The binder covers a patch of loops on bacterial serine O-acetyltransferase, where isoleucines and glycines lie among aspartates, asparagines and an arginine. All structures and outcomes described here were predicted by computation, and none was measured.

The target sequence: MGKNTVFSHKGLGVVIGHDTIIGDNCKILHNVTIGGRAGIRANPIIGDNVLIGAGAILLGDIIIGNNVKIGAGSVVVKDIPNNQVVVGNPAKPIKK

The starting design, an antibody Fv: VH: QVQLVQSGAELKKPGASVKLSCKASGYTFDNEFISWVKQATGQGLEWIGEIILMIDRAYYNEKFKGRATLTADKSTSTAYMELRSLRSEDSAVYFCARRKRRRPSDIWGTGTTVTVSS VL: DIQMTQSPSSLSASVGDRVTITCKASDHIDDRLAWYQQKPGQAPRLLISGASTLATGVPSRFSGSGTGKDYTLTISSLQPEDFATYYCQQYSPPYSTFGGGTKVEIK

Structure prediction before any mutation:
Amino acid sequence: MGKNTVFSHKGLGVVIGHDTIIGDNCKILHNVTIGGRAGIRANPIIGDNVLIGAGAILLGDIIIGNNVKIGAGSVVVKDIPNNQVVVGNPAKPIKK
Amino acid sequence: QVQLVQSGAELKKPGASVKLSCKASGYTFDNEFISWVKQATGQGLEWIGEIILMIDRAYYNEKFKGRATLTADKSTSTAYMELRSLRSEDSAVYFCARRKRRRPSDIWGTGTTVTVSS
Amino acid sequence: DIQMTQSPSSLSASVGDRVTITCKASDHIDDRLAWYQQKPGQAPRLLISGASTLATGVPSRFSGSGTGKDYTLTISSLQPEDFATYYCQQYSPPYSTFGGGTKVEIK
């Protein structure tokens, strides 16, 4: 657990898999799930300054880059490069 | 040709610091992990730590936490390990090694010898 | 903080012998287990990844097996060039641990 990483609403409904790595200055909203995928025992690695929107689901052996914003309800099953904003199921970058 | 070129031998006194370099060539430096491994004379391999280049974040064996610092410079394709407050027990060969996620270290440097003596 | 217990610490064997080296993990490592060969004065060389996958250029007399916590490296017919020290490694991110090593000496 990184420095200054916070859970909105005292972590209400947040489920985080054992040995998940979360960097510094992250904000994790309520009802977020971070865990493994069926058949894969590697949990996500989350960088610094990441915002994880309410109800988002992050699964499997993935790396979330620094300064990423994950929209509410998004399903993330692939790596997200630094400085991206992603939404949807499956999560994809927002068009400019 | 993929390789890791390590800096030359270091002779240090107790209490000093050393900063070792590991320069990558022949592959993309920013998508992999660089591990550092210690081997004292006649002893086994000891994992020091690893830097995840994509997020510039390092993880350490608890034994080295607080004394070792892993960094990287993507513009020069070079990883660094600094070891502070050196003691005689730090005399060893130090290897850097590259691995891809979900895979073990497949590319190794030839090692840098560090000797700590009064 | 997964610990790797490697045995034996050393062994002597003749050319042609079958050699077996074991590693036990203190917790499940999902087959994220590697084996390395190291000769004096050299960097380690990857032999096996994923507990059982032979690395490129490694002779077929080397094999890996096991799952969960218990893993084995086998050399089916020891050759003179196999005199070396062998290490297992668990590599579950972000942390890694080596076994203590097994020195294989040719009689």

Binder residues carry H: for the heavy chain or L: for the light chain, and unprefixed residues belong to the target. Numbering runs sequentially along each chain, without an antibody numbering scheme. Each variant was built on the best design so far and compared with it.

The first variant, H:R101E, drew a neutral verdict on predicted binding. In CDR-H3, the arginine had rested against D61 and I63 and formed a salt bridge with D79, whereas glutamate only grazed D61. Since even a charge reversal was tolerated, the bridge probably contributed little. The starting design was retained.

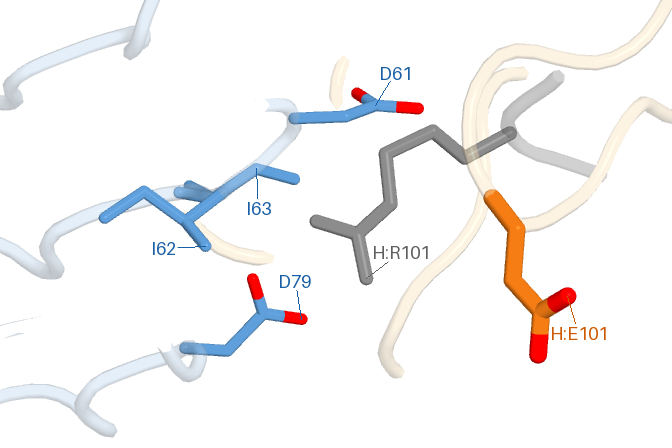
H:R101E beside D61, I62, I63 and D79, with the old side chain in gray, the new one in orange and target residues in blue. These views use one predicted model apiece and draw its polar contacts as dashes; the description keeps to bonds found in a majority of the models.

The predicted affinity with H:F33Y roughly equalled that of the starting design. This CDR-H1 phenylalanine had leaned on I63. With a hydroxyl added, the ring scarcely reached it, and H:R101 lost its packing against D61. Neither loss seemed to matter much, and the substitution was not kept.

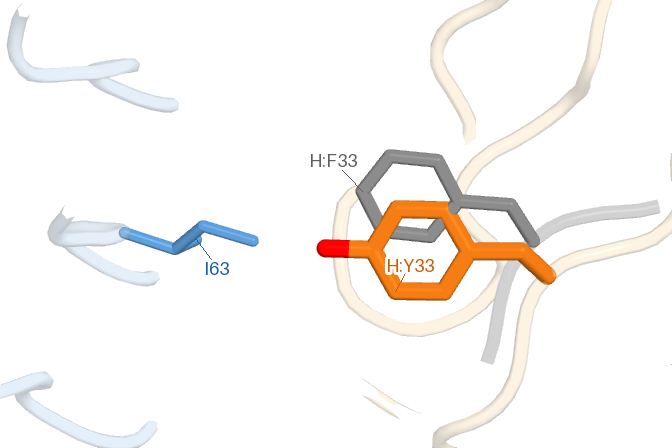
H:F33Y beside target residue I63.

Modelled affinity after H:R102N + L:P93L turned out essentially unchanged. In CDR-H3, asparagine replaced the arginine's packing and salt bridge at D61 with a hydrogen bond. In CDR-L3, leucine reached N43 and I45 where proline had made no steady contact, and L:R32 gained a hydrogen bond to N43. Gains and losses may have cancelled, and the pair was set aside.

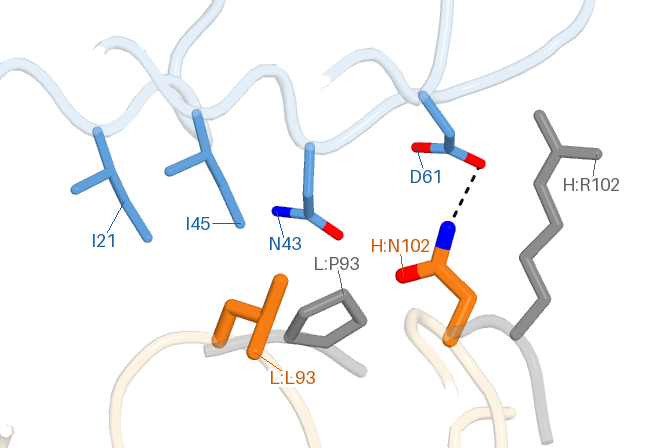
H:R102N + L:P93L with I21, N43, I45 and D61.

H:I55L appeared to leave the predicted affinity higher. Leucine preserved this CDR-H2 position's contacts with G47 and G65 and its backbone hydrogen bond to N66, while also reaching I63. Leucine branches farther from the backbone than isoleucine, which may suit the shallow surface that glycines provide. Nearby, H:F33 took over from H:I52 against I45, H:R57 exchanged its D24 salt bridge for a hydrogen bond to the I46 backbone, and H:Y59 eased away from I21. The substitution was carried forward.

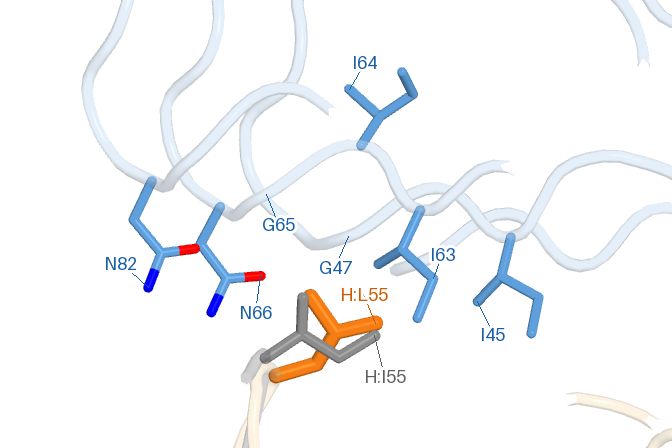
H:I55L among G47, I63, G65 and N66.

For this binder, L:S92K + L:P93V was predicted to help binding. Serine had made no steady contact, but lysine brought a positive charge to the edge of H18 and D19. Valine settled against I21, which proline had only brushed, while H:R101 lost its packing with I63. Either charge complementarity or hydrophobic contact could account for the gain, and both CDR-L3 substitutions were kept.

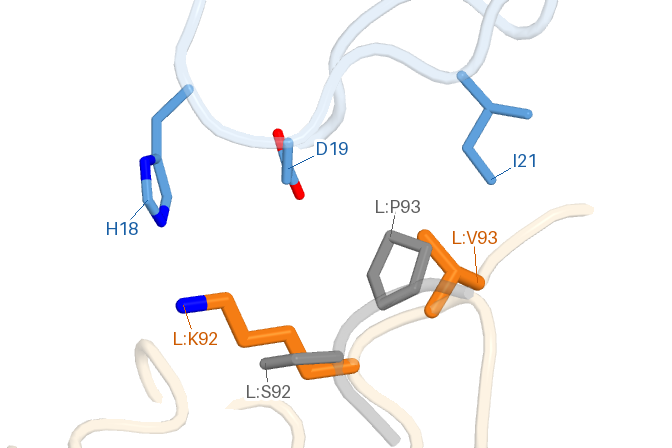
L:S92K + L:P93V with H18, D19 and I21.

Engineered into the best design so far, H:Y59R + L:D30I loosened binding in the model. Arginine in CDR-H2 skimmed I21 much as tyrosine had. In CDR-L1, isoleucine lay against R41 but could not replace the salt bridge that aspartate had made with it. H:R101 gained contacts with D61 and I63, while H:F33 left I45 and H:R102 lost its hydrogen bond to the P44 backbone. The pair was discarded, with neither substitution isolated as the cause.

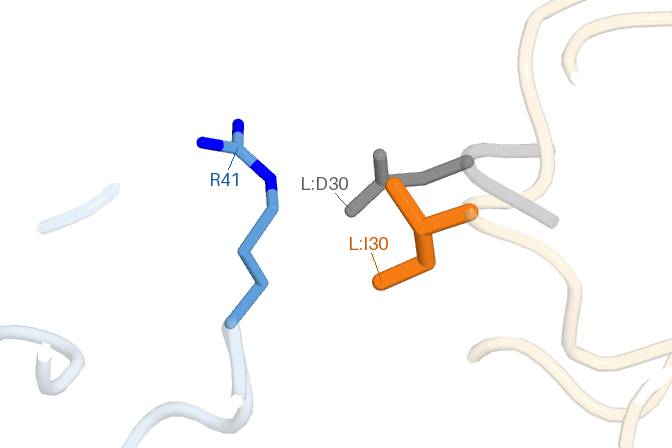
L:D30I beside target residue R41.

For H:Y59P, the computed verdict was a loss. The tyrosine's faint contact with I21 disappeared, and H:R102 let go of A42 and the P44 backbone, although H:R101 regained I63. Proline restricts the backbone and lacks an amide hydrogen, so it may have disturbed the binder's own structure. Tyrosine stayed.

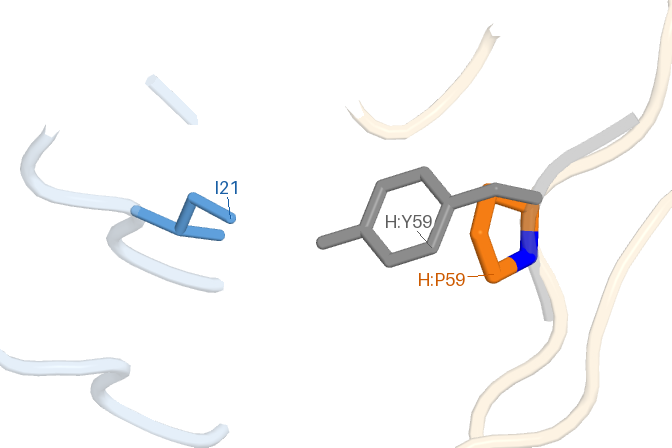
H:Y59P with target residue I21.

The predicted affinity with H:M54Y + H:R102N trailed far behind that of the best design so far. Methionine in CDR-H2 had contacted I63 and P81, with a backbone hydrogen bond to N82. Tyrosine kept I63 but bonded to the I80 backbone instead. H:R102 had by now been hydrogen bonding to the backbones of D19, N43 and P44 and lying against A42 and I45. The shorter asparagine retained only A42 and added a bond to D61, and L:R32 also lost a salt bridge to D19. H:R102N had been tolerated earlier, but with another partner and before this network formed, so either substitution could have been costly. Both were dropped.

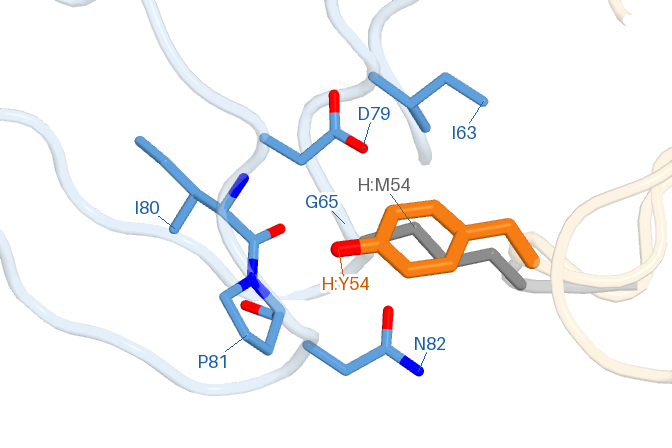
H:M54Y among I63, I80, P81 and N82.

Computed affinity following H:Y59I + L:D31E turned out lower. Isoleucine remained at the fringe of I21. In CDR-L1, the longer glutamate preserved aspartate's salt bridge with R41 but not its close packing. H:R57 shifted from the I46 backbone to D24 and H:R102 left I45, which new H:R101 contacts with D61 and I63 apparently did not offset. Neither substitution was kept.

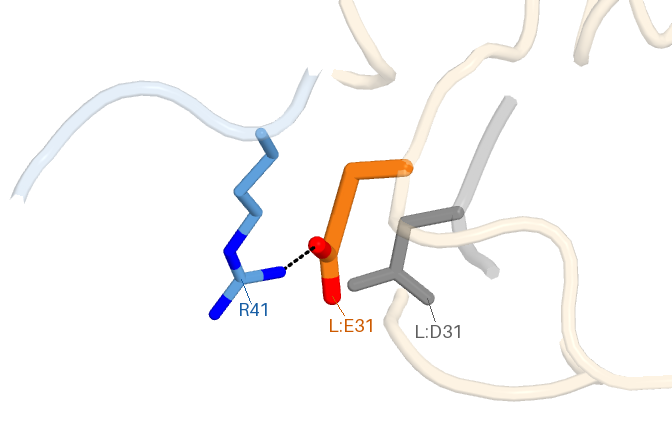
L:D31E beside target residue R41.

H:F33I + L:D30Y seemed to raise the predicted affinity. The substituted positions did not explain this: isoleucine had less contact with I45 than phenylalanine, and tyrosine gave up the R41 salt bridge for a glancing contact with H18. The benefit may have come through CDR-H3, where H:R101 regained I63 and H:R102 acquired contact with I21 and a backbone hydrogen bond to D61. However, H:R102 also lost its bond to P44, and H:M54 left P81. Both substitutions were carried forward.

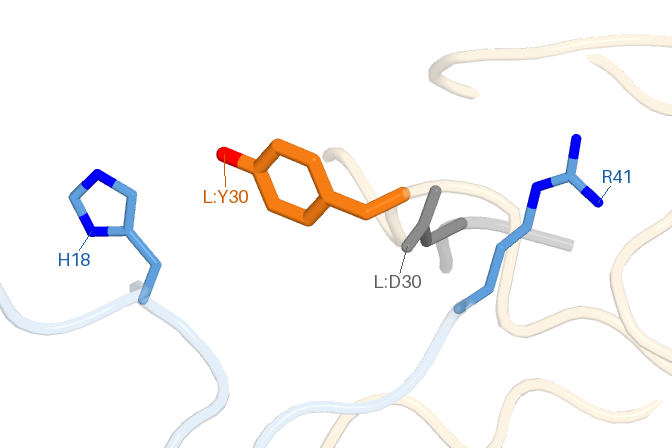
L:D30Y with H18 and R41.

H:Y59W was predicted to hinder binding severely. Tryptophan pressed against I21, which tyrosine had hardly reached, but H:R57 lost its hydrogen bond to the I46 backbone. The larger ring may have displaced its CDR-H2 neighbours, though the contacts alone did not account for so large a loss. Tyrosine was again retained.

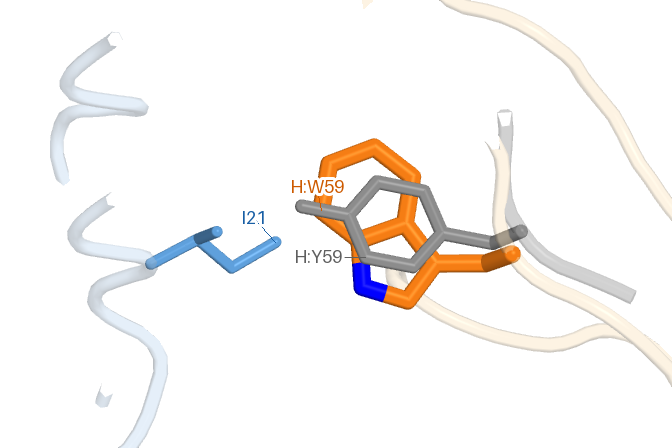
H:Y59W beside target residue I21.

Introduced into the best design so far, H:R101G preserved modelled binding. Removing the side chain erased the D79 salt bridge and the packing against I63 and D79, leaving only a trace of contact with D61. As with glutamate earlier, this suggested that a well-connected arginine can be dispensable, perhaps because its contacts only just repay the cost of ordering and desolvating it. The variant offered no advantage and was not adopted.

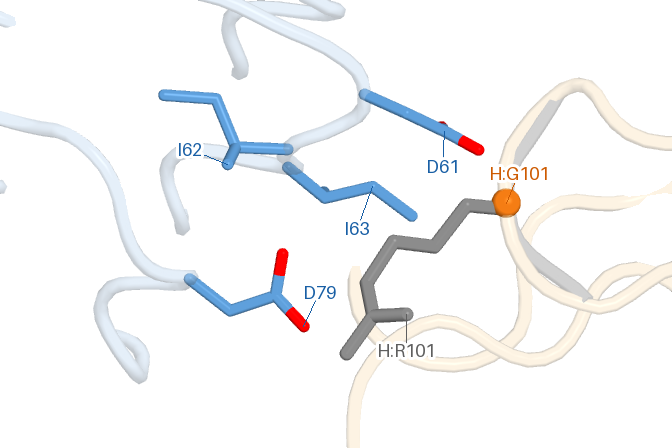
H:R101G with D61, I62, I63 and D79.

The computed verdict on H:L55G + H:K100L was a large loss. Glycine abandoned the leucine's contacts with G47, I63 and G65, along with the hydrogen bond to N66. Its neighbours H:M54 and H:R57 lost their bonds to N82 and I46, respectively. At H:100, lysine and leucine alike only skirted D61, so the emptied H:55 position was the likelier cause. The pair was rejected.

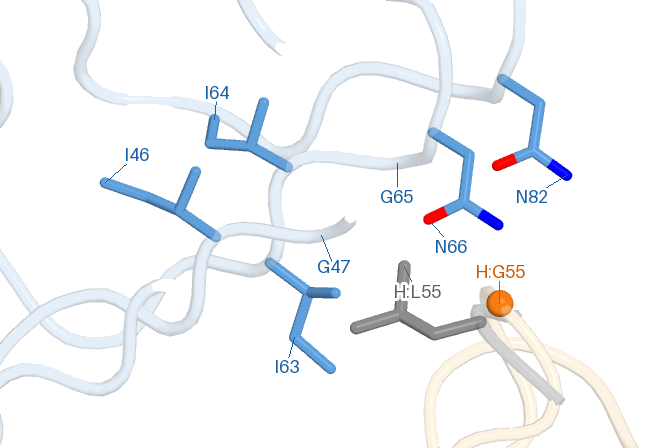
H:L55G among G47, I63, G65, N66 and N82.

With the reversion H:L55I, predicted affinity fell far short of the best design so far. Isoleucine still met G47, G65 and N66 but missed I63. H:R57 moved from the I46 backbone back to D24, and H:R102 traded its D19 and I21 contacts for a salt bridge with D61. Leucine had now outperformed its isomer in two backgrounds, suggesting that shape mattered here beyond hydrophobicity, and it stayed.

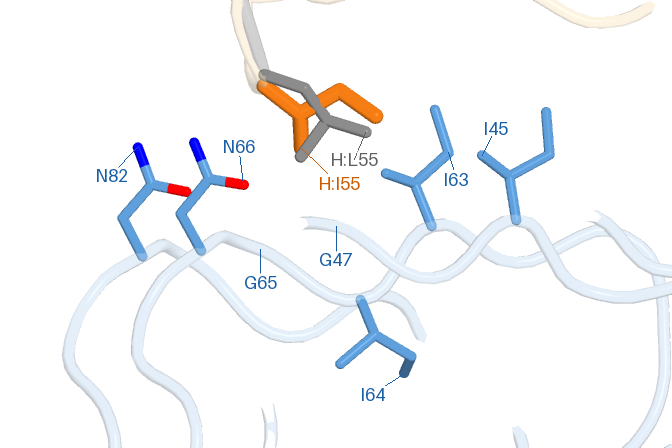
H:L55I among G47, I63, G65 and N66.

Modelled affinity after L:Y30F + L:D31E came out about the same. Phenylalanine sat more closely against H18 than tyrosine had, while glutamate stayed against R41 without the aspartate's salt bridge. These CDR-L1 changes may have balanced, or each may have mattered little. Neither was adopted.

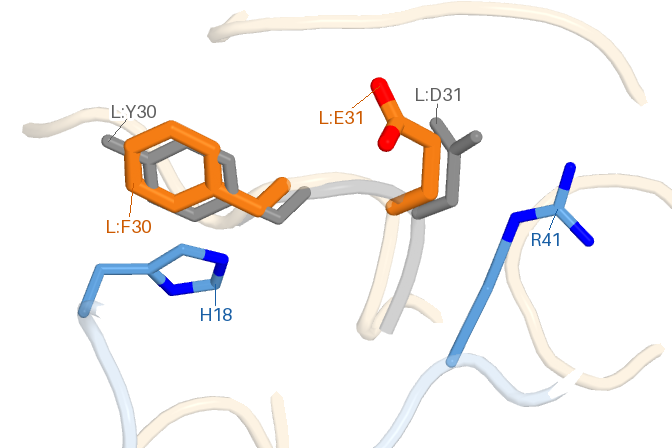
L:Y30F + L:D31E with H18 and R41.

H:R101H + H:R103Y appeared to lower the predicted affinity. Histidine lay along D61, I62 and I63 without bridging to D79, and tyrosine made no steady contact where H:R103 had paired with D61. Between them, H:R102 lost its hold on D19, I21 and A42. Given the earlier tolerance at H:101, the cause may have been H:R103Y or the combined removal of positive charge near an acidic surface. Both arginines remained.

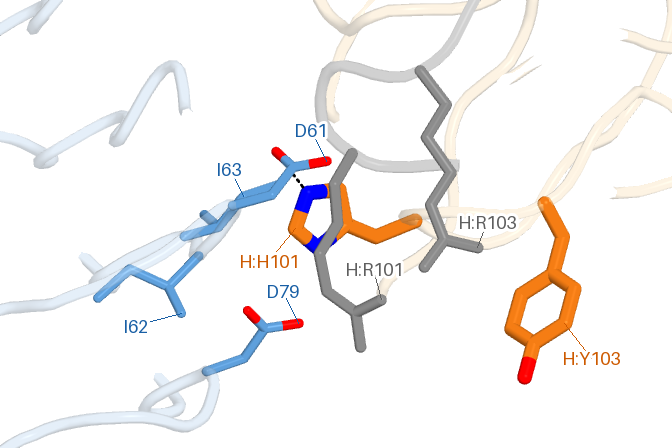
H:R101H + H:R103Y with D61, I62, I63 and D79.

For this binder, H:L55F + H:Y59I was predicted to hinder binding greatly. The variant could not be placed reliably on the target, so its contacts could not be read. An aromatic ring might fit poorly where leucine had met G47, I63 and G65, but H:Y59I had also appeared in an earlier unfavorable pair. Both were discarded.

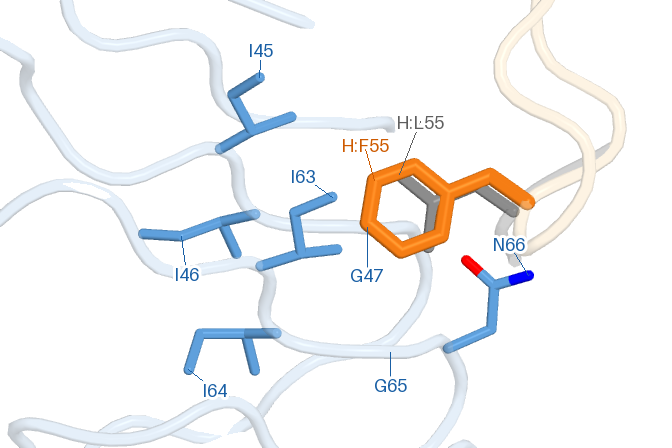
H:L55F with G47, I63, G65 and N66.

Engineered into the best design so far, H:F29E + L:P94L tightened predicted binding. Position H:29 in CDR-H1 had no steady target contact before or after, and leucine in CDR-L3 lost the proline's contact with I21, so the benefit was probably indirect. H:M54 gained G65 and P81, and H:R102 recovered its hydrogen bond to the P44 backbone while leaving I21. The H:R103 salt bridge to D61 and the packing of L:D31 against R41 were lost. Both substitutions were kept, their separate contributions unknown.

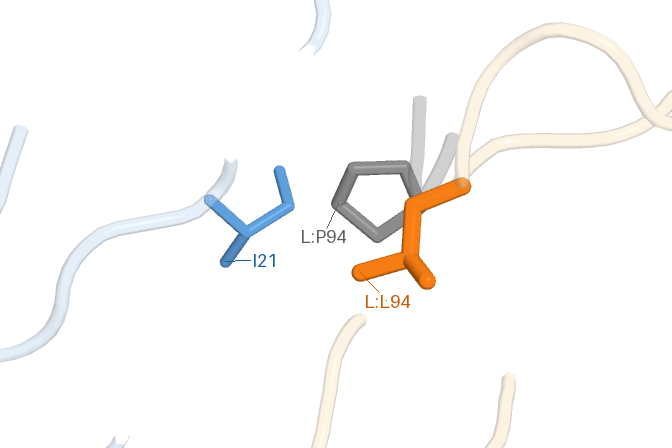
L:P94L with target residue I21.

The best design overall thus combined H:F29E + H:F33I + H:I55L with L:D30Y + L:S92K + L:P93V + L:P94L. It was predicted to bind far better than the starting design, with a confidently modelled interface.

Its sequence: VH: QVQLVQSGAELKKPGASVKLSCKASGYTEDNEIISWVKQATGQGLEWIGEIILMLDRAYYNEKFKGRATLTADKSTSTAYMELRSLRSEDSAVYFCARRKRRRPSDIWGTGTTVTVSS VL: DIQMTQSPSSLSASVGDRVTITCKASDHIYDRLAWYQQKPGQAPRLLISGASTLATGVPSRFSGSGTGKDYTLTISSLQPEDFATYYCQQYKVLYSTFGGGTKVEIK

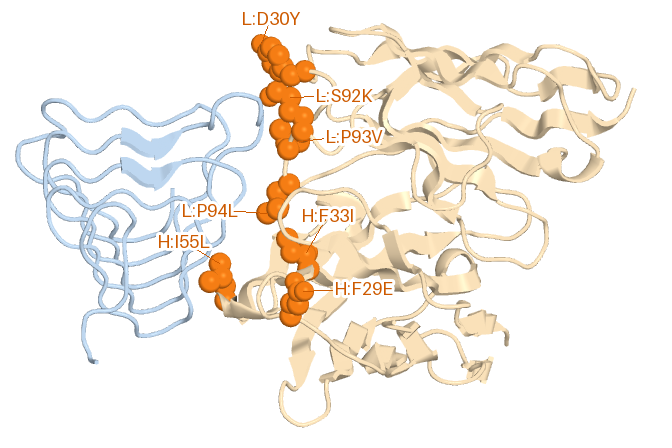
The whole final complex, with the target in pale blue, the binder in pale orange and side chains that differ from the start as orange spheres.

Against this target, the predictions favored a closely fitted, hydrophobic CDR-H2. The clearest preference was for leucine at H:55, spanning G47, I63 and G65 with a backbone hydrogen bond to N66. Beside it, a flexible methionine at H:54 covered I63, G65 and P81, H:I52 met I45, and H:R57 paired with D48. In CDR-H3, a long hydrogen-bond donor, arginine at H:102, reached the backbones of D19, N43 and P44. The light chain supplied a positive charge at L:92 for D19 and an aromatic ring at L:30 against R41. Apart from H:55, these preferences were inferred from contacts or paired substitutions.

The predictions disfavored isoleucine at H:55, as well as the pairs that put glycine or phenylalanine there. They also argued against replacing H:M54 and H:R102 together, or H:R101 and H:R103 together. Every variant that replaced H:Y59 fared worse despite that tyrosine's slight contact with the target, whereas H:R101 alone could lose its salt bridge at no evident cost. The favored binder kept its shape against the isoleucine and glycine patch and its hydrogen bonds to the target's backbone, and added salt bridges did not make up for losing them.